Designing a minibinder against a DUF669 protein

The target is the DUF669 domain-containing protein from Aerococcus christensenii.

Target sequence: MATLSELVNKTLENFDPKKDKIATQNNGLPTGQYDVVVNGVAFHVYESGYECISVDLKVIGGDYDGQHEFINWNVDPEYTTKSGEKFSEKYKGLFDKAIRTVLKFACVTEIDINSLNWTDQVELAESLQPAKGKQFVLSVTKEPNKNGKIYPDYEFISYDDEVPF

Starting binder sequence: NYVDRNMSREQIERELEEIESQMEQLRNELSRMFWEGDDDKERKKEIDDLIEDLEVMYDEYMDVYDELQ

The predicted pose of the binder on its target:
């Protein structure tokens, strides 16, 4: 049976009381690969006015069974940053990356990419609804940055690159 | 200003990627709050303010990066 001192020492391995919040924000899935099911896909407008497509992934099995991982994308060609820059024009590489991410998500959830509706994010989210209930492998990579902070990097992996089961 | 003009193209690219990751993480937390019905308005405001600061910083790094192109 672990002593309180042992439990505290384990906490301190991954917690800096001077920098980190008490809440476990951003302590989602550790580095690894997870079977996930798409629990939901929605267009959402946050209180700030920011609009995105939001995805709720639920882990199936393993030590993290039932845990949710939430991600979002902004593929609005008219999105303007706070400095007044049109994102799709000024930062073309990043905008293209977001589009590629949606396309990969569609592929691993067995959606015909020609059925996606790119008119706006509302229509795109509607055309992504068939992803609900689909399963794939979520690869999570967490790497400390130069400031010691850890941010997840995601990859979507199909169970079968040629023929989904 | 915030950006050191002596930074290499590669150093700026790493800062841009880090800022992207920070904004993505913060927006993913807003997504969690949406899906789970967490209505902590003070926390949402804190996240929105952090994202706004990161967007300004990102644009400043991009301006310097464009000059190196």
């Amino acid at each position: 049976m672990a002593t309180l001192s042992e439990l505290v020492n384990k906490t301190l391995e991954n917690f800096d009381p001077k920098k980190d919040k008490i809440a476990t924000q951003n302590n989602g899935l550790p580095t690894g690969q997870y079977d996930v099911v798409v629990n939901g896909v929605a267009f959402h407008v946050y209180e700030s006015g920011y609009e995105c497509i939001s995805v709720d992934l639920k882990v199936i099995g393993g030590d993290y069974d039932g845990q949710h991982e939430f991600i979002n994308w902004n593929v609005d060609p008219e999105y303007t940053t706070k400095s007044g820059e049109k994102f799709s024009e000024k930062y073309k590489g990043l905008f293209d990356k977001a589009i590629r991410t949606v396309l990969k998500f569609a592929c691993v959830t067995e959606i015909d990419i020609n059925s996606l509706n790119w008119t706006d994010q509302v229509e795109l989210a509607e055309s992504l609804q068939p992803a609900k209930g689909k399963q794939f492998v979520l690869s999570v990579t967490k790497e400390p940055n130069k400031n010691g902070k850890i941010y997840p990097d995601y990859e979507f992996i199909s169970y079968d690159d040629e023929v989904p089961f | 200003n915030y950006v050191d003009r002596n930074m290499s193209r590669e150093q700026i690219e790493r800062e841009l990627e880090e800022i992207e990751s920070q904004m993505e993480q913060l927006r993913n937390e807003l997504s969690r709050m949406f899906w789970e019905g967490d209505d902590d308005k003070e926390r949402k405001k804190e996240i929105d303010d952090l994202i706004e600061d990161l967007e300004v910083m990102y644009d400043e790094y991009m301006d310097v990066y464009d000059e190196l192109q």

All structures here, and all verdicts on whether a substitution helps, harms or preserves binding, come from computation rather than measurement.

1. S31V/F34N is predicted to impair binding severely compared with the starting design, our first reference. In that design, S31 on binder helix 1 hydrogen-bonds to target Y46 and S54, while binder F34 rests against target A42 and H44. The variant cannot be placed reliably on the target. Valine lacks the serine hydroxyl and asparagine lacks the aromatic ring, so either loss, or both, could be responsible. Neither substitution is kept.

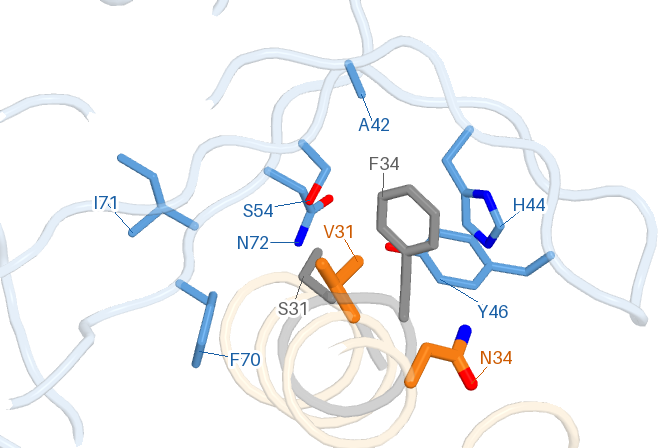
S31V/F34N laid onto the earlier design's pose, with old side chains in gray, new ones in orange and target residues, including A42, H44, Y46 and S54, in blue. Dashes in these pictures mark polar contacts in a single prediction; the description keeps to bonds found in a majority of the models.

2. With D48F, on helix 2, computed binding goes up sharply. The aspartate only grazes target S48, whereas phenylalanine packs against target Y46, S48 and Y50. Helix 1 also gains packing on target Y50, F70 and N72, although binder N28 and S31 give up some hydrogen bonding. The likely benefit is that a large ring covers tyrosine surface that a short, charged side chain leaves unused. This variant becomes the reference.

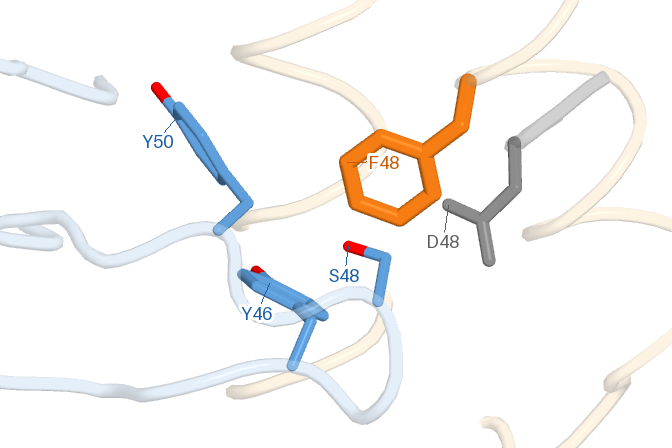
D48F beside target Y46, S48 and Y50.

3. W35H makes the modelled interaction far weaker. The binder's tryptophan lies across the target's strands, touching G40, V41, A42, S54, V55, D56 and F70, and hydrogen-bonds to S54. With histidine, no dependable binding arrangement emerges. Histidine can also form hydrogen bonds, but its smaller, more polar ring probably cannot cover this broad patch. W35 stays.

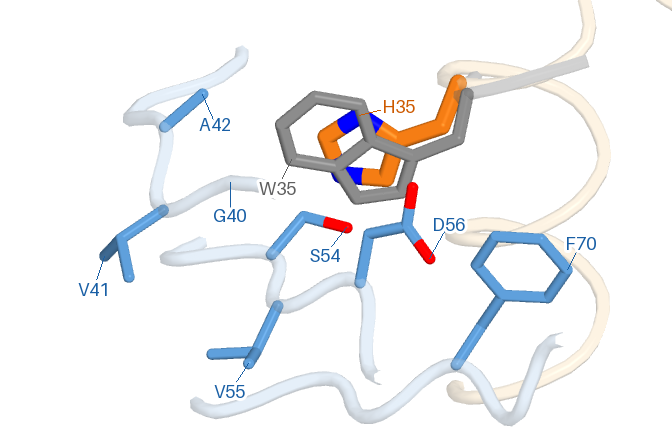
W35H laid onto the earlier design's pose, with target G40 to A42, S54 to D56 and F70.

4. E20K underperforms the reference in silico. Both side chains reach from helix 1 to target L94, and binder S31 even regains a backbone hydrogen bond to target Y46, so the contacts do not explain the decline. One possibility is that a positive charge is unwelcome near target K97. The substitution is dropped.

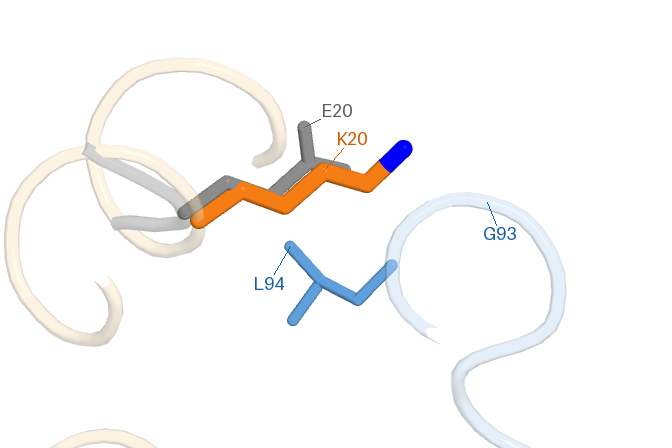
E20K with target G93 and L94.

5. R14Q/K44E is predicted to improve binding. On helix 1, glutamine keeps the arginine's contact with target K146 without placing like charges together. On helix 2, glutamate settles against target Y46, which the lysine hardly reaches. Binder K41 also gains contact with target E47, and binder D59 a hydrogen bond to target S83. Reduced repulsion and closer packing are both plausible causes, but their contributions cannot be separated. Both substitutions enter the reference.

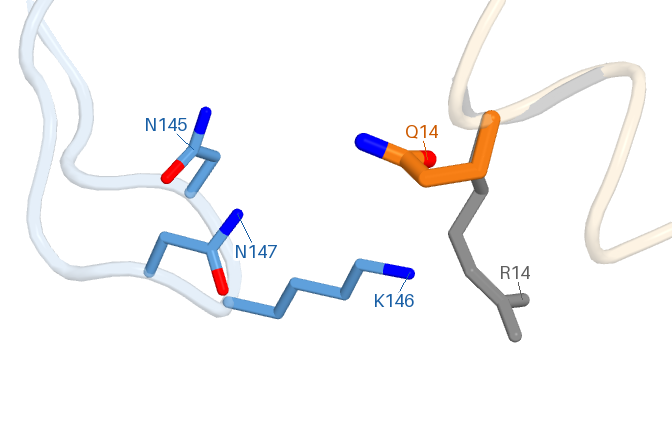
R14Q with target N145, K146 and N147.

6. E44Y leaves computed binding about where it was. Tyrosine lies against target Y46 as glutamate does, while binder K41 loses touch with target E47. An aromatic ring seems to offer no net advantage at this position, and the reference keeps E44.

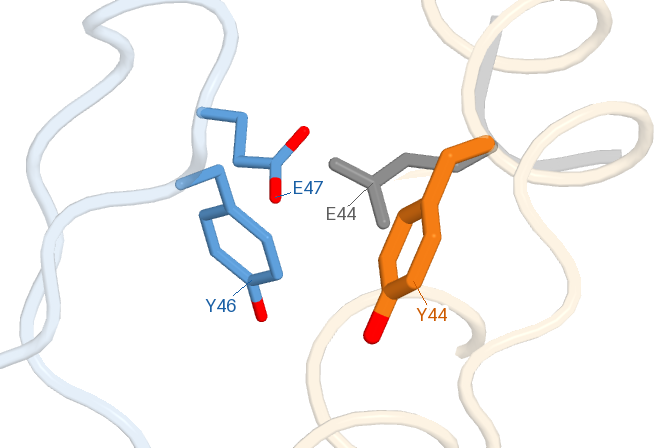
E44Y next to target Y46 and E47.

7. Q25L performs much like the reference in silico. Either side chain on helix 1 contacts target Y151 and P152, although the backbone hydrogen bond from binder S31 to target Y46 disappears in the variant. This target loop appears to accept polar and nonpolar side chains of similar size. The leucine is not carried forward.

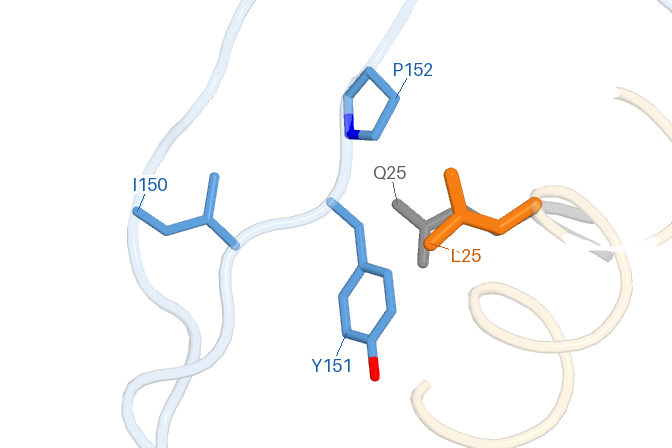
Q25L with target I150, Y151 and P152.

8. With S31P, the modelled interaction gets weaker. In the reference, the serine hydrogen-bonds to target S54, N72 and the backbone of I71, and its own backbone bonds to target Y46. Proline offers only packing, against target F70, I71 and N72. Nearby, binder R27 loses its hold on target N72, and binder N28 its contact with target F70. The missing hydroxyl and proline's tendency to distort helices probably outweigh the polar contacts gained on helix 2. S31 is retained.

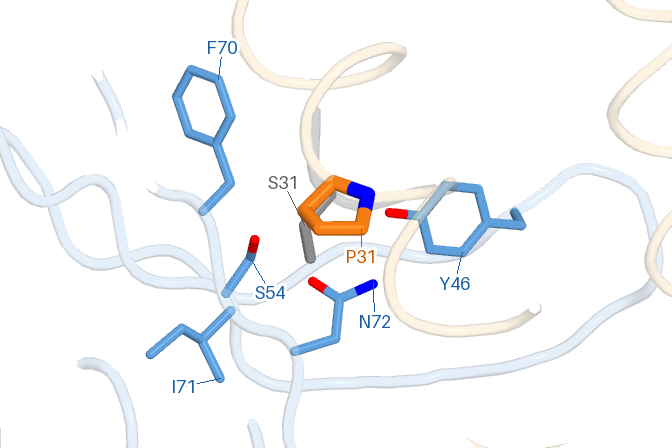
S31P among target Y46, S54, F70, I71 and N72.

9. Computed binding goes down with E15R/L30M. Neither residue at binder position 15 makes a lasting target contact. Methionine preserves the leucine's contacts with target Y46 and adds Y50, and new salt bridges form elsewhere. However, binder F48 comes off target Y46, and binder D59 loses its hydrogen bond to target S83. Methionine may compete with F48 for the tyrosines, though the charge reversal at position 15 could also matter. The reference is unchanged.

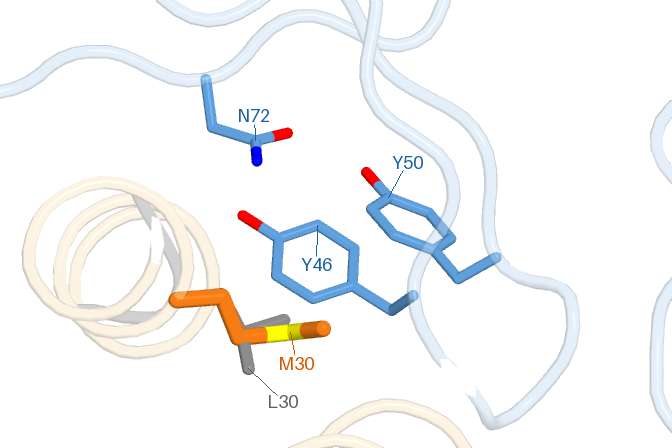
L30M with target Y46, Y50 and N72.

10. E15D has little effect on predicted binding. It shortens the side chain while preserving its charge, and neither version engages the target steadily, which fits the neutral result. The backbone hydrogen bond from binder S31 to target Y46 is again lost without evident cost, suggesting that it is dispensable. E15 stays.

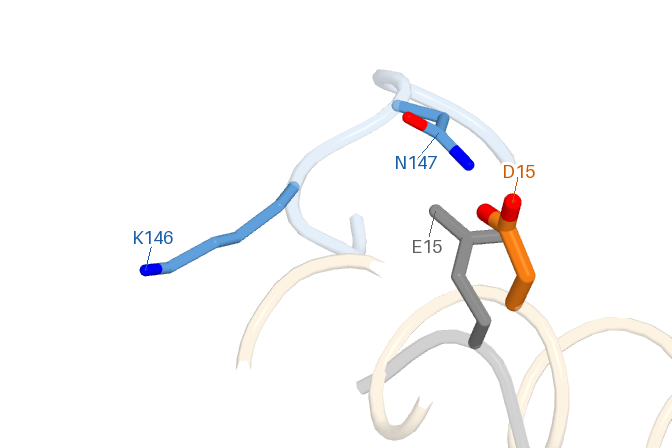
E15D with target K146 and N147.

11. E20P/D63Y comes out roughly level with the reference in the model. Proline maintains the contact with target L94. On helix 2, tyrosine gives up the aspartate's salt bridge to target K90 and finds no stable partner, but binder D59 now pairs with that lysine and may compensate. Opposing effects could be hidden within this pair of substitutions, and neither is adopted.

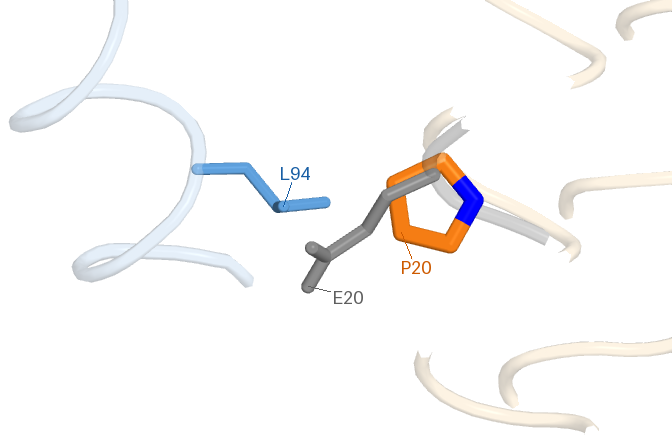
E20P beside target L94.

12. E20L outperforms the reference in silico. Leucine keeps the glutamate's contact with target L94 and also reaches target Y91. Elsewhere, binder E15 and E18 engage target N147 and binder E24 meets target L94, while some hydrogen bonds are lost. A branched, nonpolar side chain probably suits this hydrophobic patch better than glutamate or lysine, and it extends farther than proline. This variant is the new reference.

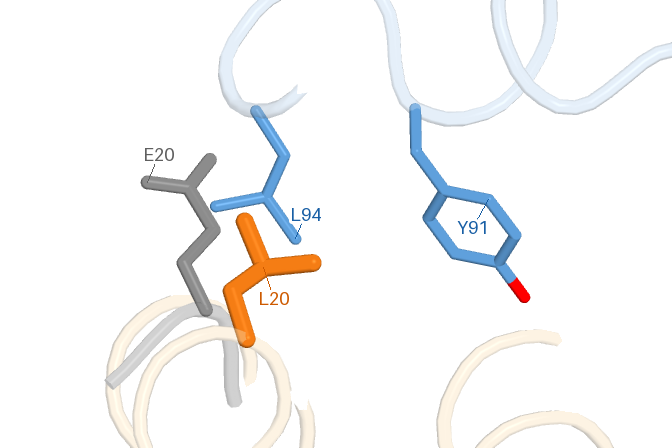
E20L with target Y91 and L94.

13. F48D, which restores the starting residue, is predicted to impair binding. Aspartate still touches target S48 and forms a salt bridge with target K82, but the packing against target Y46 and Y50 is gone. Binder R27 also loses its hydrogen bond to target Y50. Read alongside variant 2, this suggests that covering the tyrosines is worth more here than a charge pair, which must compete with water. F48 remains.

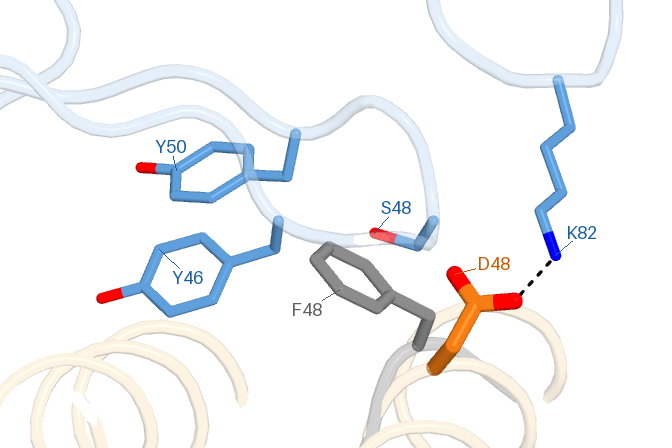
F48D with target Y46, S48, Y50 and K82.

14. With S21N, the modelled interaction is essentially unchanged. Serine and asparagine both sit against target Y151, and no other contacts shift. This helix 1 position seems to have room for the amide but no additional partner for it. The reference keeps S21.

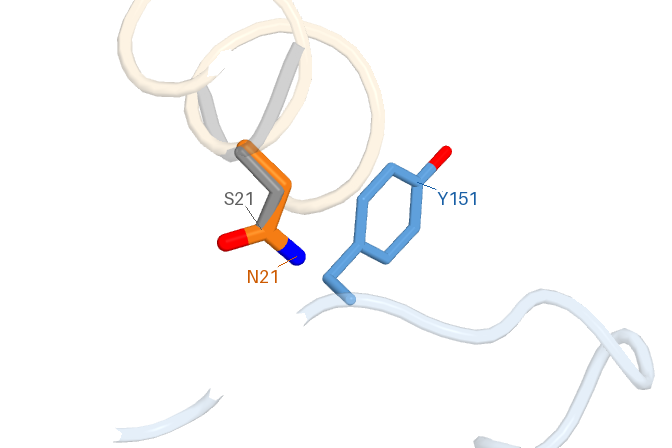
S21N next to target Y151.

15. R43L is about as likely to bind as the reference, by the model. Neither arginine nor leucine at this helix 2 position makes sustained contact with the target, and a new contact between binder M23 and target L94 brings no clear benefit. Hydrophobicity presumably adds little where there is no target surface to cover. The substitution is set aside.

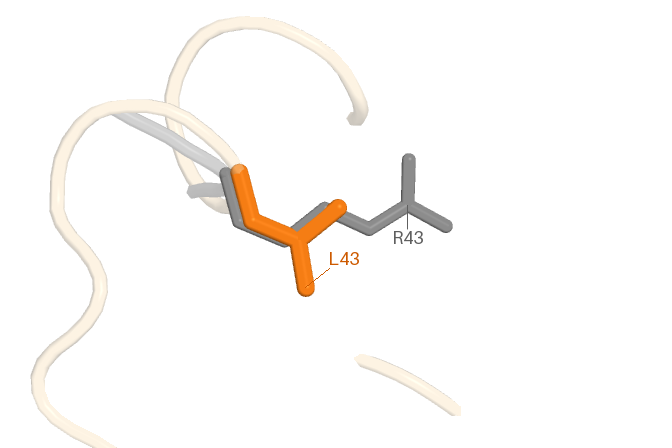
R43L, with no target residue close enough to be drawn.

16. R32F lowers computed binding. Like the arginine, phenylalanine contacts target F70 from helix 1, and it additionally reaches the target's K21 and Q25. Meanwhile, binder N28 loses its packing against target F70. The ring may disturb the existing fit around F70, a reminder that new contacts need not make a better interface. R32 is kept.

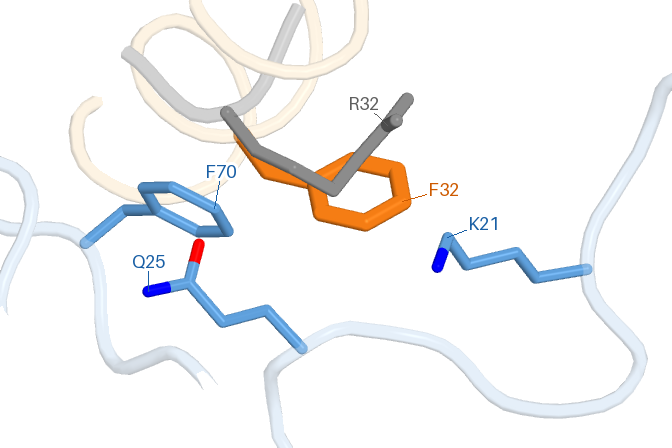
R32F with target K21, Q25 and F70.

The best design overall is variant 12, which carries R14Q/E20L/K44E/D48F. It is predicted to bind far better than the starting design, and its interface is modelled with confidence.

Final binder sequence: NYVDRNMSREQIEQELEEILSQMEQLRNELSRMFWEGDDDKEREKEIFDLIEDLEVMYDEYMDVYDELQ

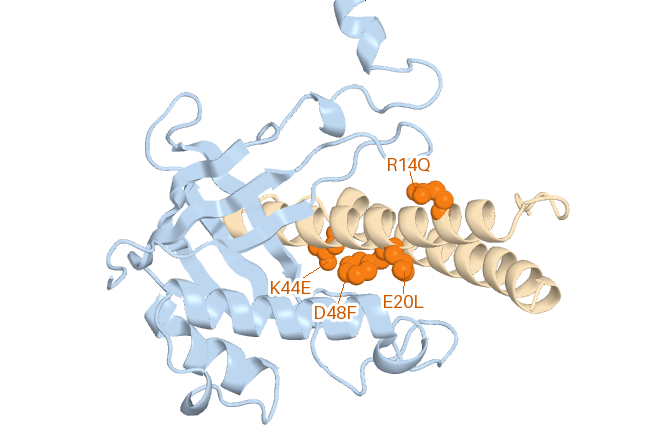
The whole final complex, with the target in pale blue, the binder in pale orange and the side chains that differ from the start as orange spheres.

The predictions favor a binder whose first helix lays a large aromatic side chain, W35, across the target's strands around A42, S54 and F70. Beside it, they favor a small hydrogen-bonding residue, S31, facing target S54, I71 and N72. Binder F34 extends the packing, though its role is never tested alone. Hydrophobic side chains are preferred at two further sites: an aromatic F48 against target Y46 and Y50, and an aliphatic L20 against target Y91 and L94. Binder Q14 and E44 are favored as a pair, placing a neutral residue by target K146 and an acidic one by target Y46.

By the same predictions, the binder should avoid histidine at 35, proline at 31, aspartate at 48, lysine at 20 and phenylalanine at 32, as well as the combinations S31V/F34N and E15R/L30M. Binder positions 15, 21, 25, 43 and 44 tolerate the single substitutions tried, with no clear change in computed binding.